# Design review: a nanobody against a Paenibacillus DUF3343 protein

The target is a DUF3343 domain-containing protein from Paenibacillus, and the sequence used here may be one domain of it. Its site spans strands, helices and a loop, mixing hydrophobic side chains with polar and charged ones.

Target sequence: MEEGEDMESGHANEELVMAFDSTQQALRAEMLMEYVGLDIDTCPTPKEITAGCALSIQFHSDNLEQVKSLVVTEHIEIKGIFCKQGAEYIIISIT

Starting design, a 113-residue nanobody: DVQLVESGGGLVQPGGSLRLSCAASESLSNFKLMAWYRQGPGEQRELVAVILSSGTTSYADSVKGRFTISRDNAKNMVYLLMSNLRPEDTAVYYCNRNNGEPWGQGTQVTVSS

Predicted starting complex, target first:
Amino acid sequence: MEEGEDMESGHANEELVMAFDSTQQALRAEMLMEYVGLDIDTCPTPKEITAGCALSIQFHSDNLEQVKSLVVTEHIEIKGIFCKQGAEYIIISIT
Amino acid sequence: DVQLVESGGGLVQPGGSLRLSCAASESLSNFKLMAWYRQGPGEQRELVAVILSSGTTSYADSVKGRFTISRDNAKNMVYLLMSNLRPEDTAVYYCNRNNGEPWGQGTQVTVSS
Repeated sequence: MEEGEDMESGHANEELVMAFDSTQQALRAEMLMEYVGLDIDTCPTPKEITAGCALSIQFHSDNLEQVKSLVVTEHIEIKGIFCKQGAEYIIISIT
Repeated sequence: DVQLVESGGGLVQPGGSLRLSCAASESLSNFKLMAWYRQGPGEQRELVAVILSSGTTSYADSVKGRFTISRDNAKNMVYLLMSNLRPEDTAVYYCNRNNGEPWGQGTQVTVSS
């Protein structure tokens, strides 16, 4: 992998993926996260993640604590929060 | 293949502290993520703590506020500082970059009065 292919800007480049087994919960999570002003992007669930819903939510790792708090407070059912590492997606939170 | 060696476990009384260490055979700068997992008697292996290369951390609810994960890229070491230990923290602790093979031998933590 060539260094020139990595457009690094430090910590700000880490994106996390929240996946779901329920489409209802994915849409609810999107609405709640947008309502509280989180900068999110909806995306197709990566093939590497086994989940029941084809919709996932991307968000920056700096917001992880706020997202986890929202999931707990609002009782959002998620499959998990994943971090991409190479070709793999590694679960880092189930809450 | 990355080899992982866990150490620092032992027998401790409730309320005590331990610091676990994880030595990696490969530079930690090669990984965006390192984590600690544990497996208690008769239980499945569970995620305990995660540290990203950015320094962002995540903890299981059962250990939040008591455990601290950290990394030292220069020494290729990952640490888990465990405070206010409880009997339910009794487990074999493992470090890894994912919840899959290969696993090290782990380090036993036993919290008992």

Numbering runs sequentially along each chain and follows no antibody scheme. All structures and outcomes here are computational predictions assessed at the interface, not measurements.

Initially, binder L33, L47, V50 and N98 rest against target I90 or I92, while binder backbone in the CDR1 and CDR3 loops hydrogen-bonds to target Q85. In CDR2, binder T56 and S58 meet the target helix bearing L64 and K68. Each trial makes replacements in the best design so far, called the template.

## The target's helix and strands

Trial 1 makes S58L, and the binder is predicted to grip the target far more loosely than the template does. Binder S58 hydrogen-bonds to target K68 and to the backbone of target I92. Leucine's side chain can make neither bond, which may be why the variant cannot be placed reliably.

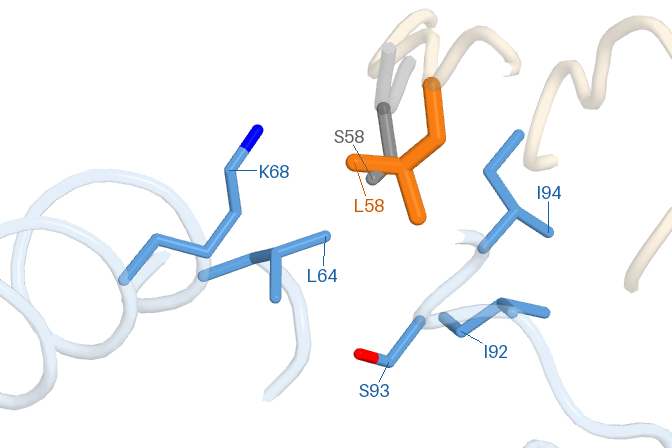
S58L near target L64, K68 and I92, with the old side chain gray, the new one orange and target residues blue. Dashes in these pictures mark polar contacts in a single prediction; the text goes by what most predictions agree on, which may be fewer bonds.

Once L33V is made in trial 2, the modelled interaction is greatly strengthened. In CDR1, leucine lies against target I90, whereas valine touches target C83, I90 and I92 and keeps the backbone hydrogen bond to Q85. The shorter, branched side chain probably lets the loop seat more snugly on this hydrophobic patch. V33 enters the template.

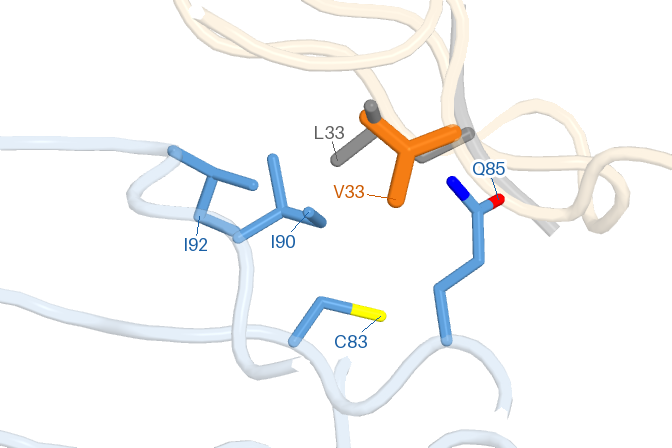
L33V beside target C83, Q85, I90 and I92.

Trial 3 sets T56Y against the template, and its predicted binding is judged far worse. Binder T56 rests on target L64, but with tyrosine there is no dependable model of the complex. The large ring may not fit beside the helix, and threonine stays.

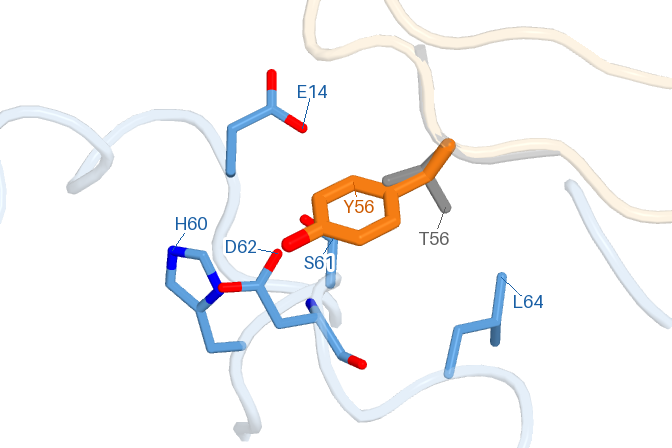
T56Y, laid onto the earlier design's pose, near target S61, D62 and L64.

Trial 4 combines V33L and S58D, with a strongly unfavorable effect on computed binding. The pair removes the valine on the hydrophobic patch and the hydroxyl that bonds to target K68 and I92, and the binder's placement becomes uncertain. Returning to leucine could explain the loss by itself, so aspartate's effect is unresolved.

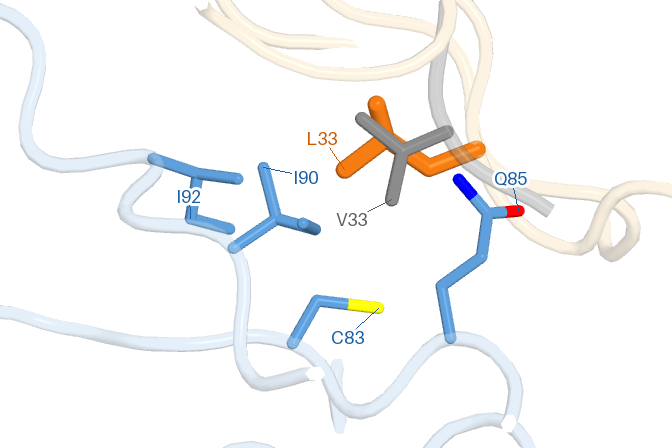
V33L against target C83, Q85, I90 and I92.

For K32R in trial 5, the bottom line is poorer predicted binding. Binder K32, in CDR1, lies against target C83. Arginine gives up that contact, touches target N13 and hydrogen-bonds to the backbone of target N13 and K84, while its own backbone still bonds to Q85. The lost C83 contact may matter, but the contacts do not clearly explain the decline.

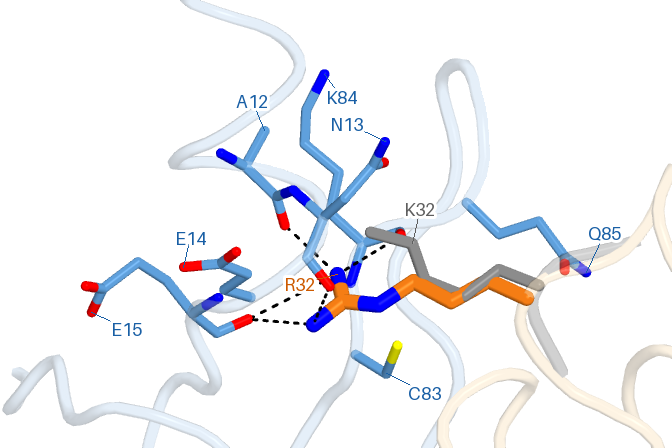
K32R among target N13, C83, K84 and Q85.

With V33L and N98I in trial 6, the binder is expected to hold the target far more loosely than the template does. Binder N98, in CDR3, hydrogen-bonds to target E88 and leans on I90. Isoleucine cannot supply that bond, and no trustworthy bound arrangement emerges. Because the costly return to L33 is also present, N98I cannot be judged separately.

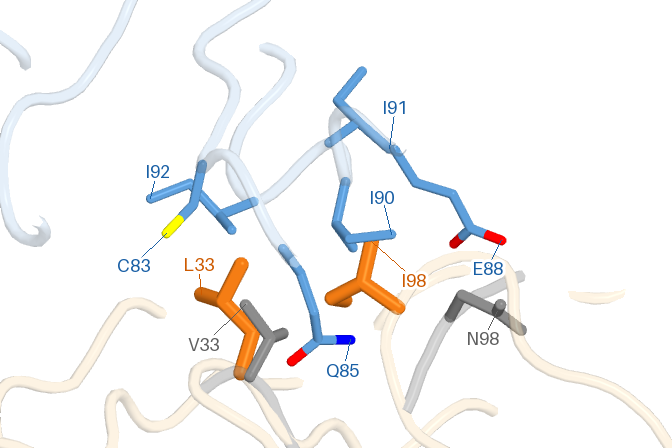
V33L and N98I, laid onto the earlier design's pose, near target C83, E88, I90 and I92.

## CDR2 and the polar edge of the site

Once S58M is made in trial 7, the predicted interaction is severely undermined. Methionine spreads over target L64, K68, I92 and S93, but serine's hydrogen bonds disappear, as does the bond from binder Y59's backbone to target K68. Together with S58L, this suggests that hydrophobic bulk is a poor substitute for a small hydrogen-bonding side chain here.

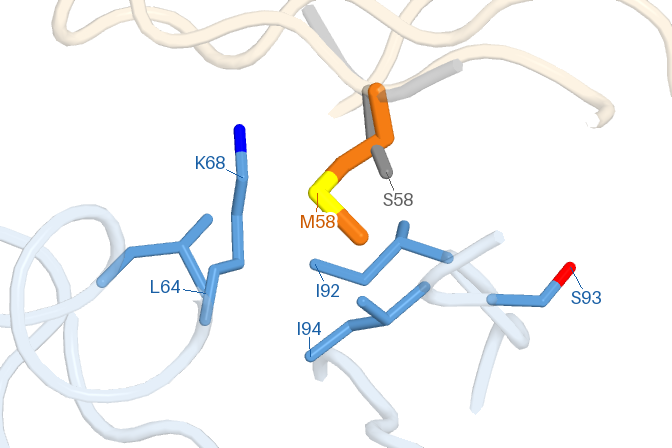
S58M beside target L64, K68, I92 and S93.

Trial 8 compares S54Q with the template, and its modelled binding is judged worse. Binder S54 hydrogen-bonds to target E14. Glutamine instead lies along target H11 and E14 and bonds to target S61. These contacts may not repay the cost of ordering a long, flexible side chain.

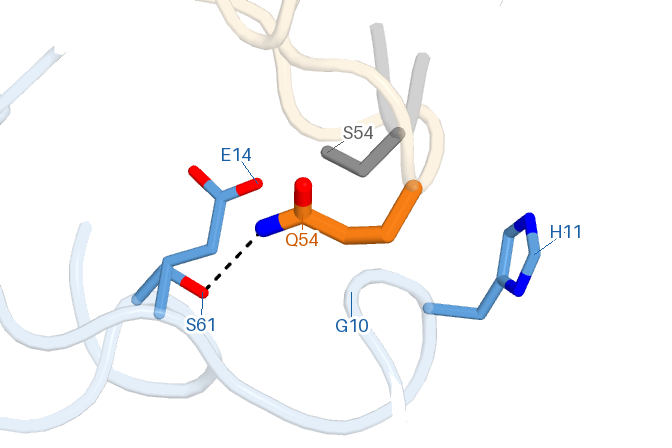
S54Q near target H11, E14 and S61.

In trial 9, S54W has a favorable effect on predicted binding. Tryptophan covers target N13, E14 and S61 and hydrogen-bonds to S61, although the bonds from binder S53 and S54 to target E14 are lost. Glutamine also bonds to S61, so the gain more plausibly comes from the broad, rigid ring. W54 joins V33 in the template.

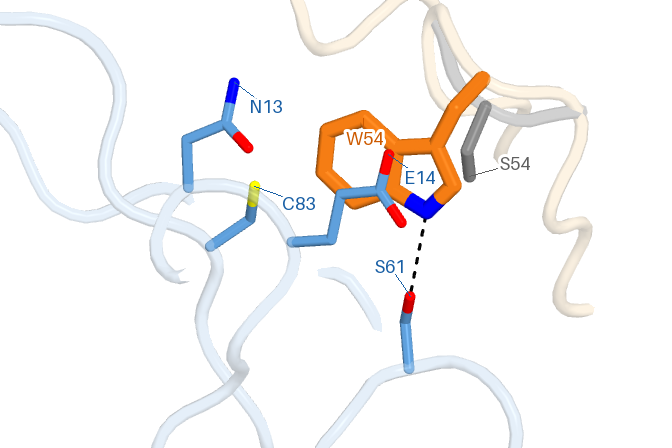
S54W near target N13, E14, S61 and C83.

Trial 10 pairs T56V with S58T, and the result is improved computed binding. Binder position 56 keeps its contact with target S61 but leaves L64, which binder T58 now touches. T58 retains the hydrogen bond to target K68 and trades the one to I92's backbone for one to E65. In CDR1, the backbone bond from binder V33 to target Q85 gives way to one from N30, and binder K32 settles against Q85.

Threonine plausibly suits the helix by adding a methyl group while keeping a hydroxyl, but neither replacement is tested alone. Both enter the template.

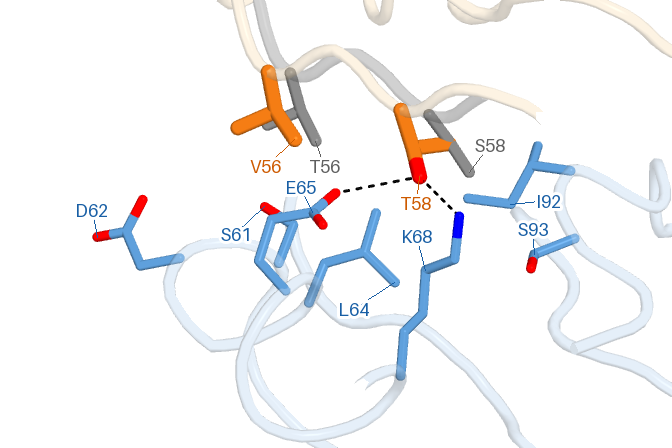
T56V and S58T beside target S61, L64, E65, K68 and I92.

## CDR1 and CDR3 around target Q85

Once V33P is made in trial 11, the binder is predicted to grip far more loosely than the template. Valine sits on target C83, I90 and I92, whereas the proline variant has no well-defined position on the target. Proline restricts the backbone and removes its amide hydrogen, which may distort this end of CDR1.

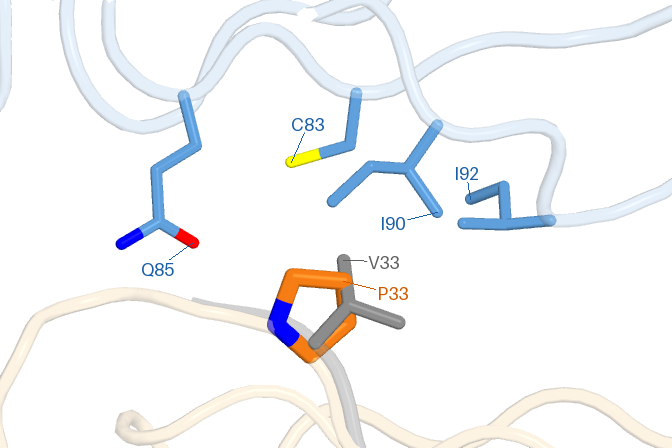
V33P, laid onto the earlier design's pose, near target C83, I90 and I92.

With F31M in trial 12, the modelled interaction is weakened. Both side chains at this CDR1 position only graze target Q85, but the salt bridge between binder R97 and target E88 is lost. Phenylalanine may therefore act indirectly, supporting the shape of the binding loops.

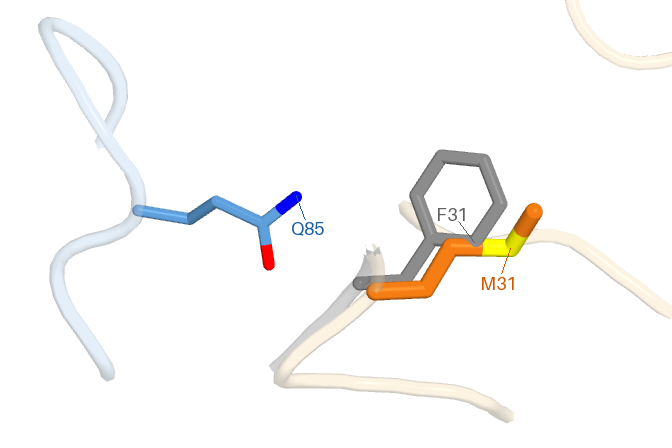
F31M next to target Q85.

Trial 13 weighs R97M against the template, and its predicted binding comes out worse. Uncharged methionine cannot keep this CDR3 residue's salt bridge to target E88. The backbones of binder M97 and V33 now bond to target Q85, and binder F31 rests against it. Meanwhile, binder N30 loses its bond to Q85, K32 its packing there, and N98 its packing on target I90. The rearrangement apparently does not make up for the missing charge pair.

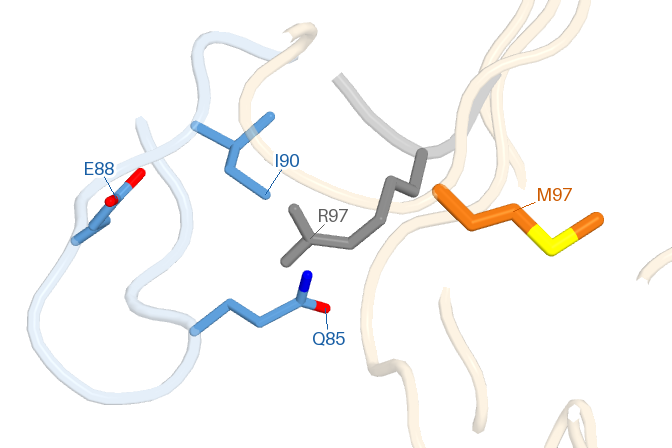
R97M near target Q85, E88 and I90.

## CDR2 from target S61 to I92

In trial 14, V56I has essentially no effect on computed binding. Valine rests on target S61, while isoleucine only brushes target S61, D62 and L64. The extra carbon seems to find nothing useful to fill, and the template keeps V56.

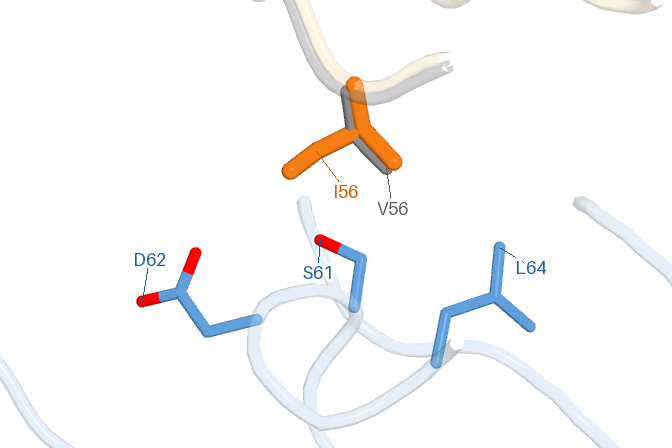
V56I beside target S61, D62 and L64.

For L52F with W54T in trial 15, the verdict is much poorer predicted binding. In the template, binder L52 contacts target I92, and W54 covers target E14 and S61 and bonds to the latter. The variant yields no convincing complex. Crowding by phenylalanine, loss of the tryptophan ring or both could be responsible.

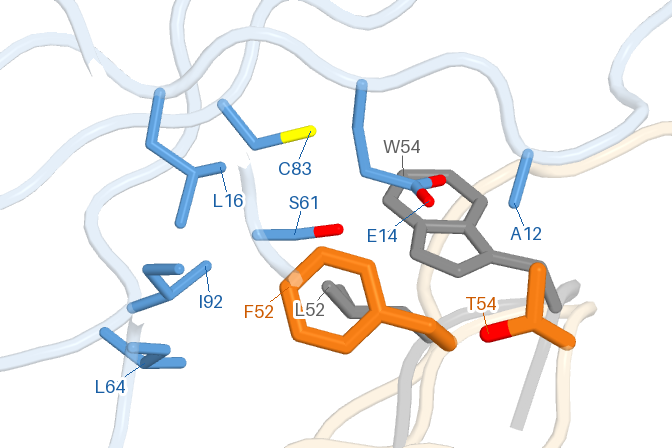
L52F and W54T among target E14, S61, C83 and I92.

Trial 16 makes V50G, and the binder's expected grip is far looser than the template's. Binder V50 is one of the side chains gathered around target I92, and with glycine the bound position is uncertain. Removing the side chain probably leaves a cavity and may also loosen the binder's own strand.

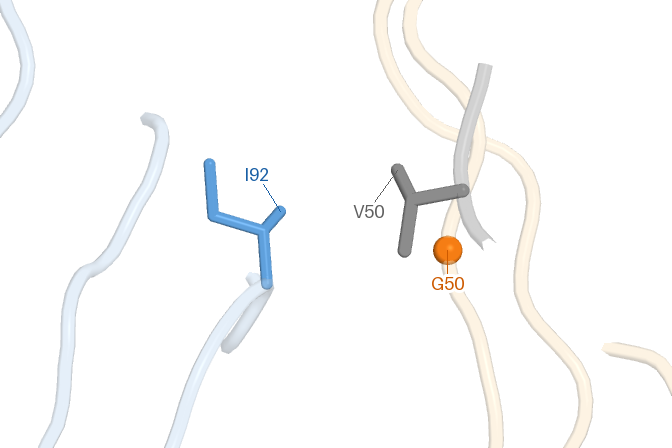
V50G next to target I92.

## Contacts around target C83 and I92

Once K32S is made in trial 17, the predicted interaction is badly undermined. In this template, binder K32 hydrogen-bonds to the backbone of target N13 and K84, lies along C83 and Q85, and bonds to Q85 through its own backbone. Serine is probably too short to span these partners, and the variant cannot be positioned with confidence.

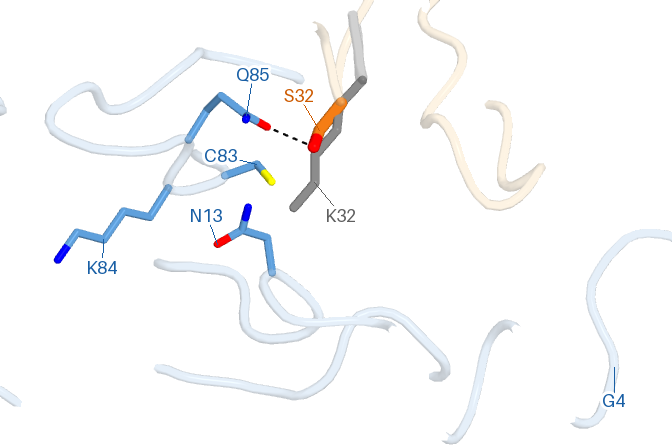
K32S near target N13, C83, K84 and Q85.

Trial 18 tests K32R with L52M, and modelled binding is judged about equivalent to the template's. Arginine keeps lysine's contacts and also leans on target N13, methionine takes over leucine's contact with target I92, and binder W54 reaches target C83. Methionine might offset the arginine penalty seen in trial 5, but the template has changed since then, so this is uncertain. Neither replacement is carried forward.

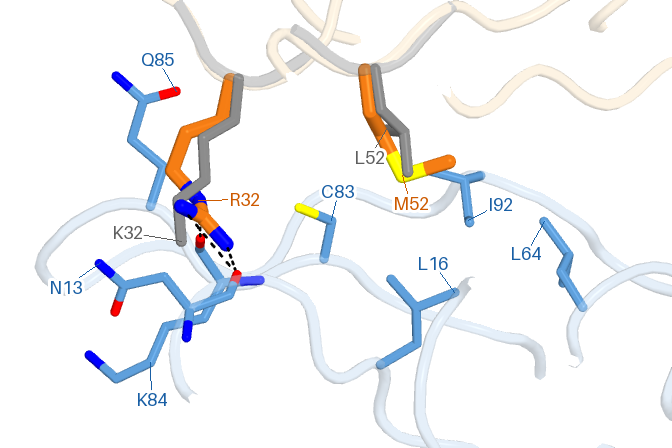
K32R and L52M among target N13, C83, K84, Q85 and I92.

## The interface as a whole

The best design carries L33V, S54W, T56V and S58T. It is predicted to bind far better than the starting design, and its interface is modelled with confidence.

Final sequence: DVQLVESGGGLVQPGGSLRLSCAASESLSNFKVMAWYRQGPGEQRELVAVILSWGVTTYADSVKGRFTISRDNAKNMVYLLMSNLRPEDTAVYYCNRNNGEPWGQGTQVTVSS

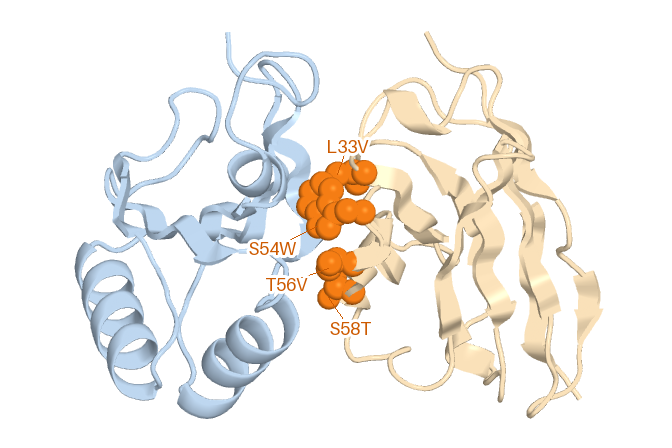
The whole final complex, with the target pale blue, the binder pale orange and side chains that differ from the start as orange spheres.

The predictions favor a closely fitted aliphatic center over target C83, I90 and I92. Binder position 33 does best with valine, while L47, V50 and L52 surround target I92. Leucine or proline at 33 and glycine at 50 are strongly disfavored.

Around that center, the predictions favor polar side chains with the right reach. Binder position 32 suits a long one that meets the backbone of target N13 and K84, with lysine the safest choice. Binder R97 and N98 engage target E88, and F31 is worth keeping despite its slight direct contact. Serine at 32 and methionine at 31 or 97 all lower predicted binding.

In CDR2, the preferred combination is tryptophan at 54 over target E14 and S61, a compact beta-branched residue at 56, and a small hydroxyl-bearing residue at 58 that bonds to target K68. Binder Y59's backbone also holds K68, and binder framework K64 forms a salt bridge with target E65, though neither binder position is varied. Beside this helix, the predictions argue against tyrosine at 56 and long hydrophobic side chains at 58.